Designing a minibinder against Sphingobacterium MraZ

This site on the transcriptional regulator MraZ from Sphingobacterium mixes oily and charged chemistry. Phenylalanines, leucines and methionines lie among lysines, arginines and glutamates, so a binder has to cover nonpolar surface while leaving the neighbouring charges with either water or a partner.

Target sequence: MTQLIGEFECKLDAKGRMVLPAALKRQMPHVERDGLVVNRGFEKHLVFYPREEWDLMTAKLAKLNQFDPKVRAFVRAFTRGASELTLDAAGRVLLPKSLLEFAGITTELVLACQFNKIEVWSKQGYDDLMGDGGIEDISALAAEVMGDIDFGM

Starting minibinder, 69 residues: GPPPPEQRYLVRFWYRDYDTQEWVYMDLETLATSEEDVRELIDLVLPPYGPNAPRIEEVVNLDELEAAQ

The predicted pose of the binder on its target:
Amino acid sequence: MTQLIGEFECKLDAKGRMVLPAALKRQMPHVERDGLVVNRGFEKHLVFYPREEWDLMTAKLAKLNQFDPKVRAFVRAFTRGASELTLDAAGRVLLPKSLLEFAGITTELVLACQFNKIEVWSKQGYDDLMGDGGIEDISALAAEVMGDIDFGM
Amino acid sequence: GPPPPEQRYLVRFWYRDYDTQEWVYMDLETLATSEEDVRELIDLVLPPYGPNAPRIEEVVNLDELEAAQ
């Protein structure tokens, strides 16, 4: 897997385009030719995948038994709403309006690299995420999940 | 050396459904070369960290289980 590194603050123009940061483009040597895929994140954020990473992931998913309804639902949850992004001559990508609305992105956003993919957050959403609640939040969630797992078998 | 052969794995886990925001129990069978390969598949699709990360209960190599019987 490709390891992407960095956080980048970006702004959308009036049409919903953003310039892909040069430092990030240098980590994706084929991005001008092959583009990106954008999809919903699990929280109120988007995820960019380099095209080759998207293709590797979907090739693995395609090996699952598509006749199993649980598998189809699982795969659909991952692939639903994905859109291709192509860089224009100025190095910009146009983000679909429905995805921007989903993630609450109007003008300022942060690209936060996570392993082989890039999370795309509104600036405010990213600042809220990066507050000092991480360790405490994880501990509280773990306690809640352990209780839920142990019920009603 | 040659790549390891694929074997049948069953993975049982909880994940957070994107649409309903409820925890859902899931079991699925897949071909994989190792338990790590199975975990990597899950991490490709679902958040690998944080409060919404999947909770894998069990990864079973079905071919080894059957051979041990």

All structures and binding changes here are computed predictions, and none was measured in the lab. Each variant is made from the parent, meaning the best design so far, and compared with it. Mutations are always in the binder.

F13Y adds a hydroxyl to a strand 1 phenylalanine that rests against target F74. The variant is expected to be a weaker binder, and it has no reliable modelled position on the target. A polar group may be unwelcome beside that ring, but there are no contacts to check the idea against.

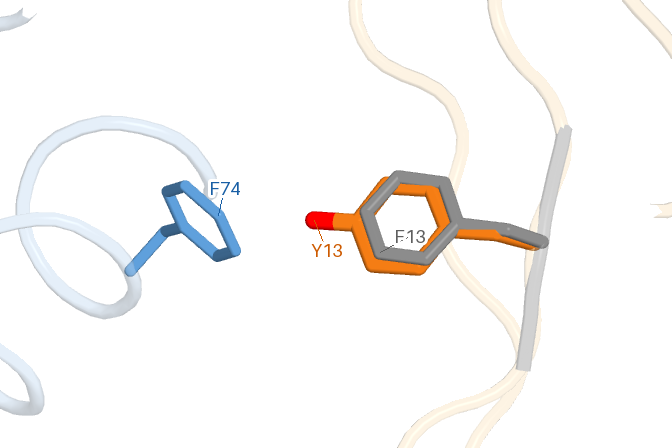
F13Y is overlaid on the parent's pose near target F74, with the old side chain in gray, the new one in orange and target residues in blue. Each close-up shows one of several predicted models, with close polar atoms joined by dashes; the description keeps to bonds found in a majority of the models.

R55V replaces a strand 3 arginine that has no consistent contact with the target. Predicted binding is about the same, so the parent stays. The valine finds no partner either. The binder shifts and its E40 loses a salt bridge to target K60, which suggests that this bridge is dispensable.

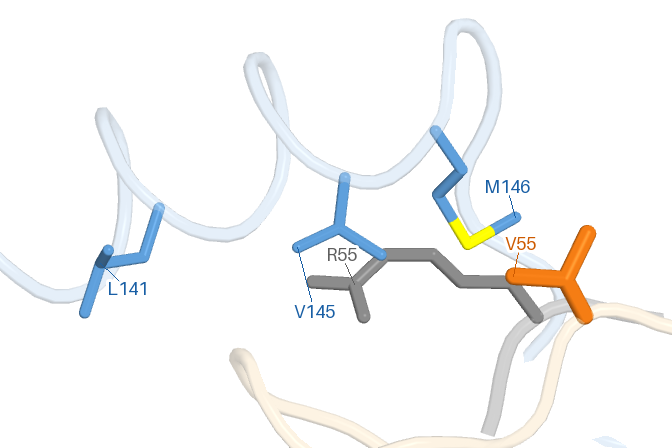
R55V is shown with target L141, V145 and M146.

R16Y, D19G and E29P come together. In the parent, R16 on strand 1 lies against target F42, loop residue D19 forms salt bridges with target R40 and R80, and E29 on strand 2 grazes target L64. A weaker binder is expected, with no dependable placement. Losing the charge pairs could be responsible, as could putting proline, which lacks a backbone NH, into a strand.

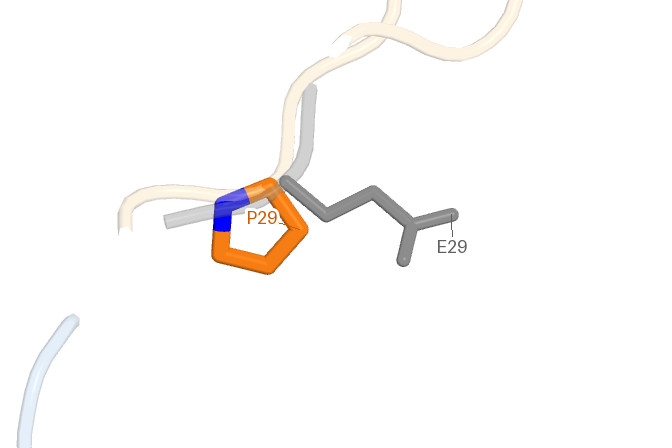
E29P is overlaid on the parent's pose, with no target residue near enough to draw.

E29D shortens that same glutamate near target L64, while L44I reshapes a helix 1 leucine that touches target M57 and K60. The pair is expected to leave binding essentially unchanged and is not kept. D29 just reaches target N65, and I44 adds target F78 to the leucine's contacts. Both swaps may be too conservative to matter.

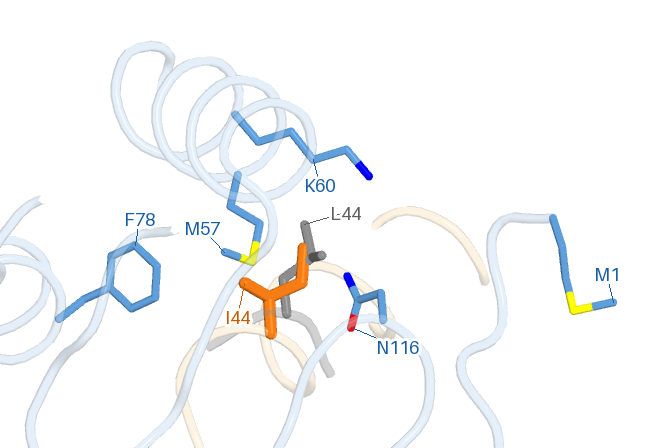
L44I is shown with target M57, K60 and F78.

The next variant combines R16M, at the contact with target F42, with L41V and P48I. L41 on helix 1 sits against target K60 and L64, whereas loop residue P48 has no lasting partner. This is expected to be a weaker binder. Its placement is uncertain, so the contacts cannot say which mutation is responsible.

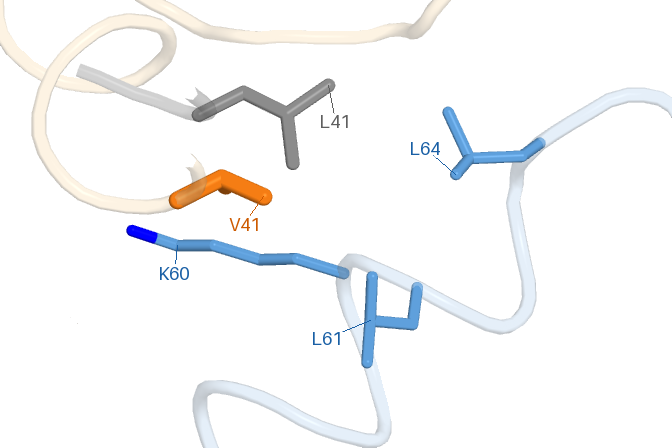
L41V is shown with target K60, L61 and L64.

Y18Q changes a loop tyrosine lying on target F42, and L44F enlarges the leucine beside target M57 and K60. The result is expected to be a stronger binder and becomes the parent. Q18 still touches target F42 and hydrogen bonds to the backbone of target G41. F44 nestles among target Y49, E53, W54, M57, F78 and N116. As the binder shifts, the backbones of its F44 and L46 hydrogen bond to target K117, and its Y25 gains a backbone hydrogen bond to target K70, while the bridge from its E40 to target K60 goes. Filling an aromatic pocket is a plausible explanation, though neither mutation is tested alone.

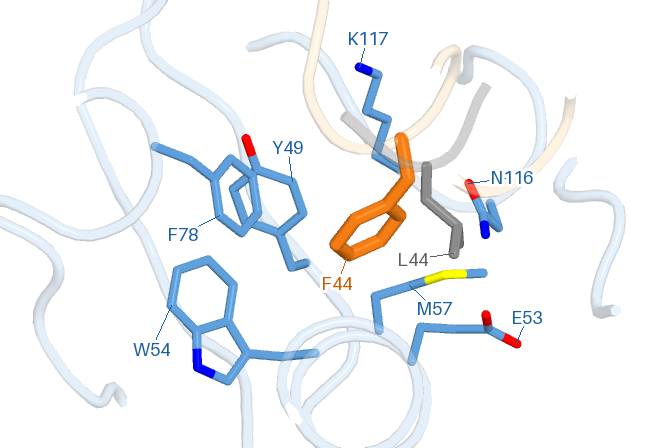
L44F is shown with target Y49, W54, M57, F78 and K117.

P47Y swaps a loop proline that contacts target F42 for tyrosine. The expectation is a weaker binder. Y47 keeps that contact and hydrogen bonds to target E119, but the binder moves, and its Y15, R16 and Y25 lose their contacts with target F74, F42 and K70, respectively. Proline probably sets a loop shape that is worth more than the new interactions.

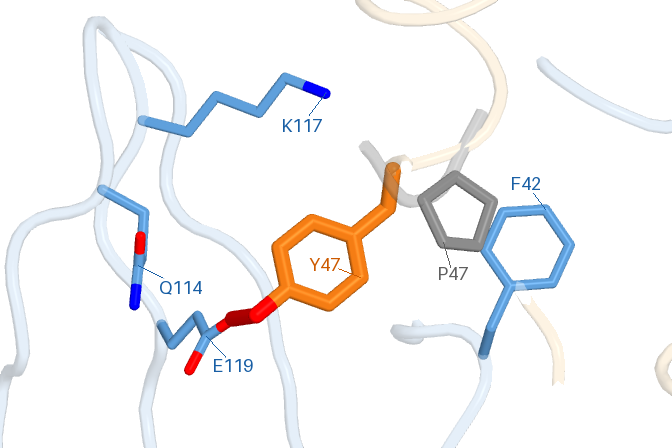
P47Y is shown with target F42, Q114, K117 and E119.

E40R reverses the charge of a helix 1 residue that now touches target M1. This variant is expected to be a stronger binder and is carried forward. The arginine reaches both M1 and M57 of the target, so its longer side chain may offer extra packing in this parent.

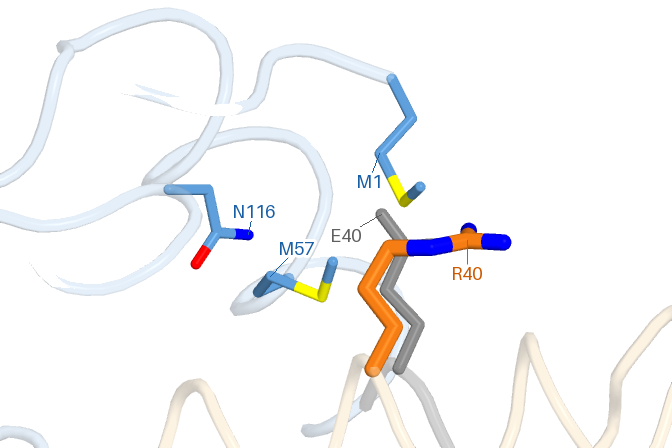
E40R is shown with target M1, M57 and N116.

N52D puts a negative charge on a loop residue that leans on target F42 and hydrogen bonds to target E43. It is expected to give a weaker binder. D52 holds neither contact, and the binder shifts, losing interactions made by its Y15, R16 and Q18. The likely cause is that aspartate cannot donate the hydrogen bond and instead repels the glutamate.

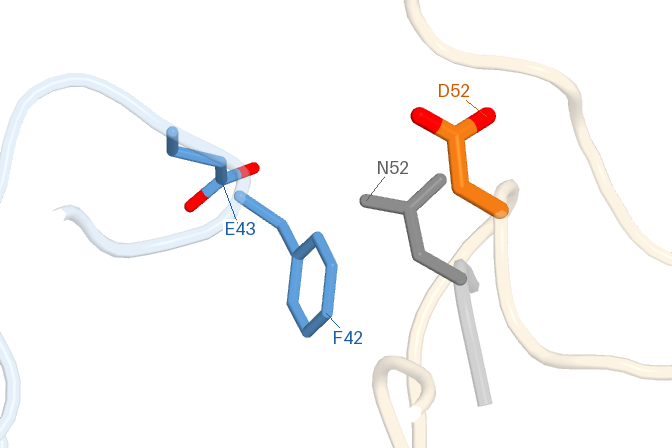
N52D is shown with target F42 and E43.

Q21R alters a strand 2 glutamine that only brushes target F42. A stronger binder is expected, and it takes over as parent. R21 lies along target F42, hydrogen bonds to its backbone and forms a salt bridge with target E43. Arginine seems to suit this spot because it offers a long stem to the ring and a positive tip to the acid.

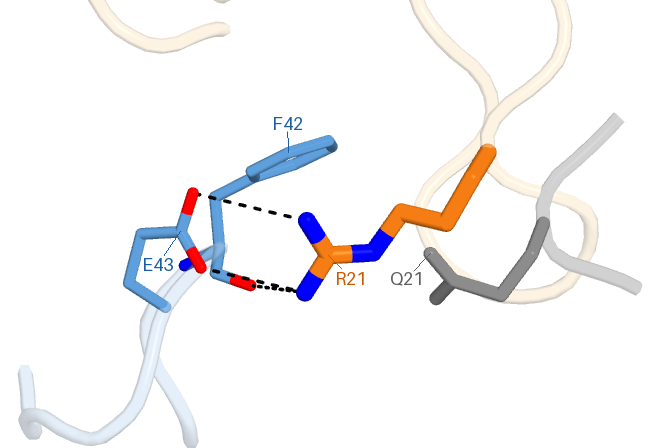
Q21R is shown with target F42 and E43.

L28W enlarges a strand 2 leucine resting on target L64, and R40E restores the binder's original glutamate where the arginine now only skims target M57. Together they are expected to make a stronger binder, and both are kept. W28 spans target L64 and F74, and E40 returns to target M1. Binder E29 gains a backbone-to-backbone hydrogen bond with target N65, and binder E6 pairs with target K63. Meanwhile, binder F13 leaves target F74, and binder D27 ends up near the like charge of target D68. The broad indole may drive the gain, but its share is not isolated. Arginine at binder position 40 is evidently not essential.

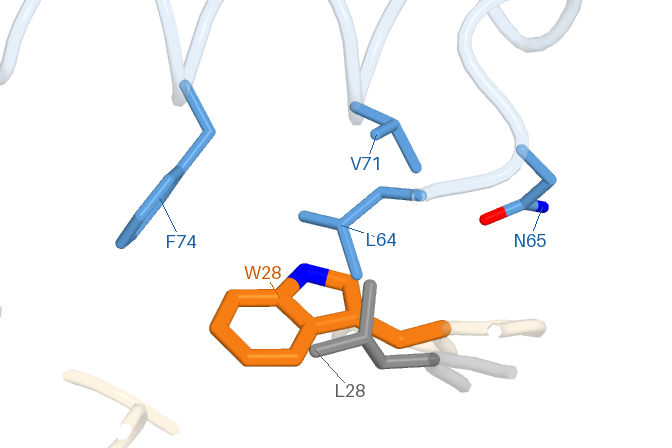
L28W is shown with target L64, N65, V71 and F74.

L41W, L46Y and N52K are tried at once. L41 now contacts target M57, K60 and L61, loop residue L46 touches target F74 and bonds through its backbone to target K117, and N52 engages target F42 and E43. The variant is expected to be a much weaker binder and cannot be placed with confidence. Crowding by the larger rings is one possibility, and loss of the asparagine's hydrogen bond is another.

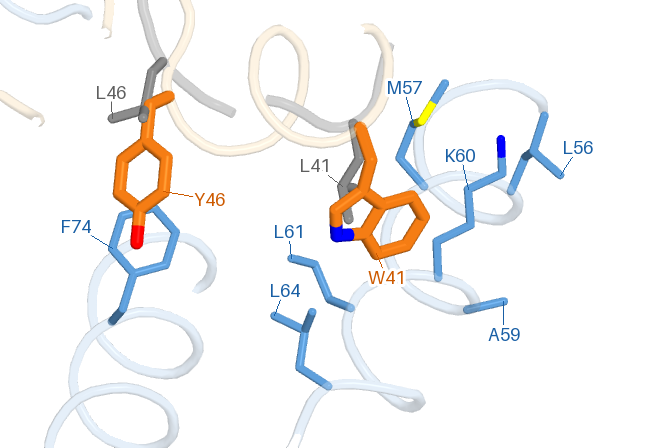
L41W and L46Y are overlaid on the parent's pose near target M57, K60, L61 and F74.

L41V and L46I alter the same leucines, with the same starting contacts, alongside Y49H. This binder loop tyrosine lies against target Q114 and F115 and hydrogen bonds to the former. Here too, a far weaker binder is expected. V41 no longer reaches target M57, I46 loses the bond to target K117, and H49 retains only target F115. Several small losses of fit probably add up.

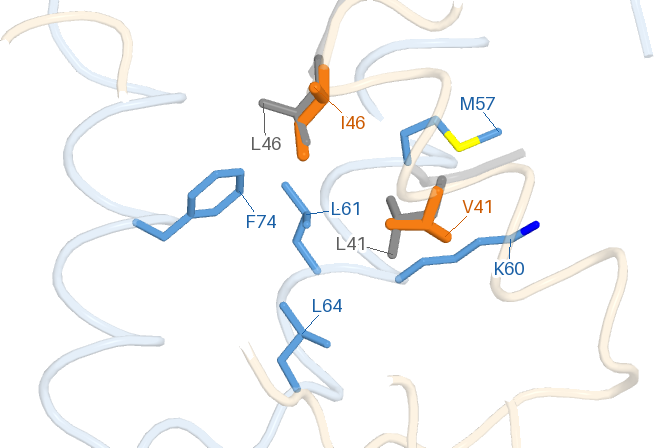
L41V and L46I are shown with target M57, K60, L61 and F74.

D27Q, E29L and D43Q remove three acids. On strand 2, D27 is close to target D68 and E29 pairs its backbone with target N65, while D43 on helix 1 has a backbone hydrogen bond to target K117. This variant is expected to be a stronger binder and becomes the parent. Q27 lightly touches target N65 and V71, L29 preserves the backbone pairing, and Q43 keeps its backbone bond while adding contact with target F115. Relief of repulsion from target D68 is a reasonable guess, although any of the three could contribute.

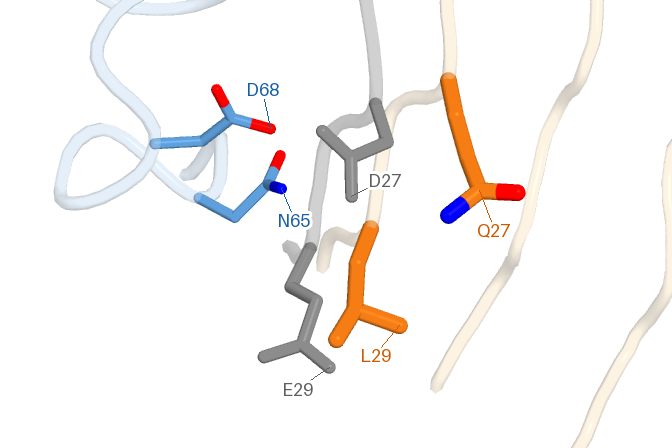
E29L and D27Q are shown with target N65 and D68.

V24R changes a strand 2 valine at the edge of target K70, and L46V shortens the leucine on target F74. A much weaker binder is expected, with no trustworthy pose. The arginine may repel the lysine, or the β-branched valine may fit the loop poorly.

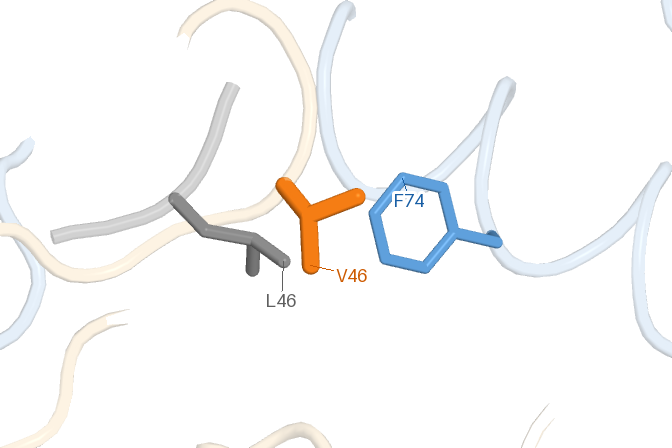
L46V is overlaid on the parent's pose beside target F74.

L41A trims the leucine that contacts target M57, K60 and L61 to a methyl group. On its own, this is expected to make a far weaker binder. A41 scarcely reaches target M57 and K60 and loses target L61, probably leaving a gap in the nonpolar packing.

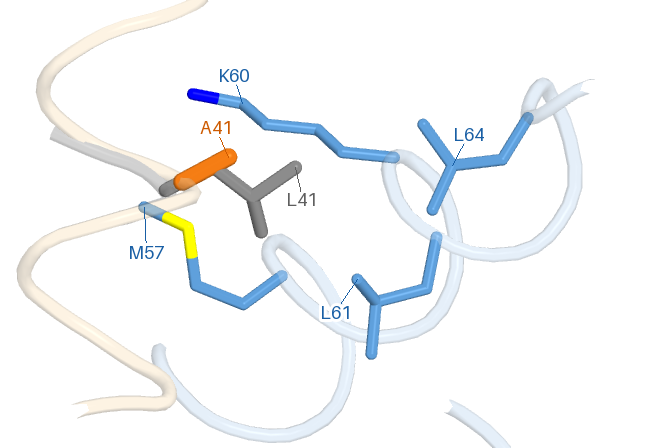
L41A is shown with target M57, K60, L61 and L64.

The best design overall carries Y18Q, Q21R, D27Q, L28W, E29L, D43Q and L44F, with position 40 back at glutamate. It is expected to be a far stronger binder than the start, and its interface is modelled with confidence.

Final sequence: GPPPPEQRYLVRFWYRDQDTREWVYMQWLTLATSEEDVRELIQFVLPPYGPNAPRIEEVVNLDELEAAQ

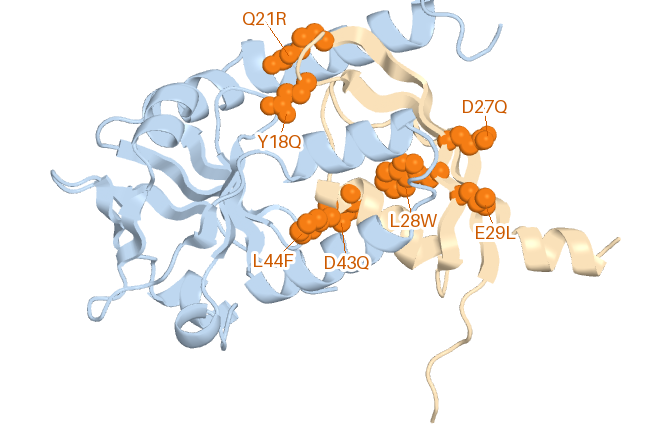
The whole final complex is shown with the target in pale blue, the binder in pale orange and the side chains that differ from the start as orange spheres.

The predictions favor a closely fitted hydrophobic centre. That means phenylalanine at binder position 44 for the pocket around target W54, M57 and F78, and tryptophan at 28 across target L64 and F74, though each arrives with a second mutation. Leucine is favored at binder position 41, against target M57 and L61, and at 46, against target F74. Every variant that replaces either leucine fares worse, with the cleanest evidence at 41.

Around that centre, the predictions favor arginine at binder position 21 and asparagine at 52 facing target F42 and E43, proline at 47, and backbone hydrogen bonds to target N65 and K117. Glutamine at binder position 18 and neutral residues at 27, 29 and 43 have support only in combination. The changes to avoid in the binder are an acid facing target E43 or, less certainly, target D68, a small side chain at 41, and tyrosine at 13 or 47.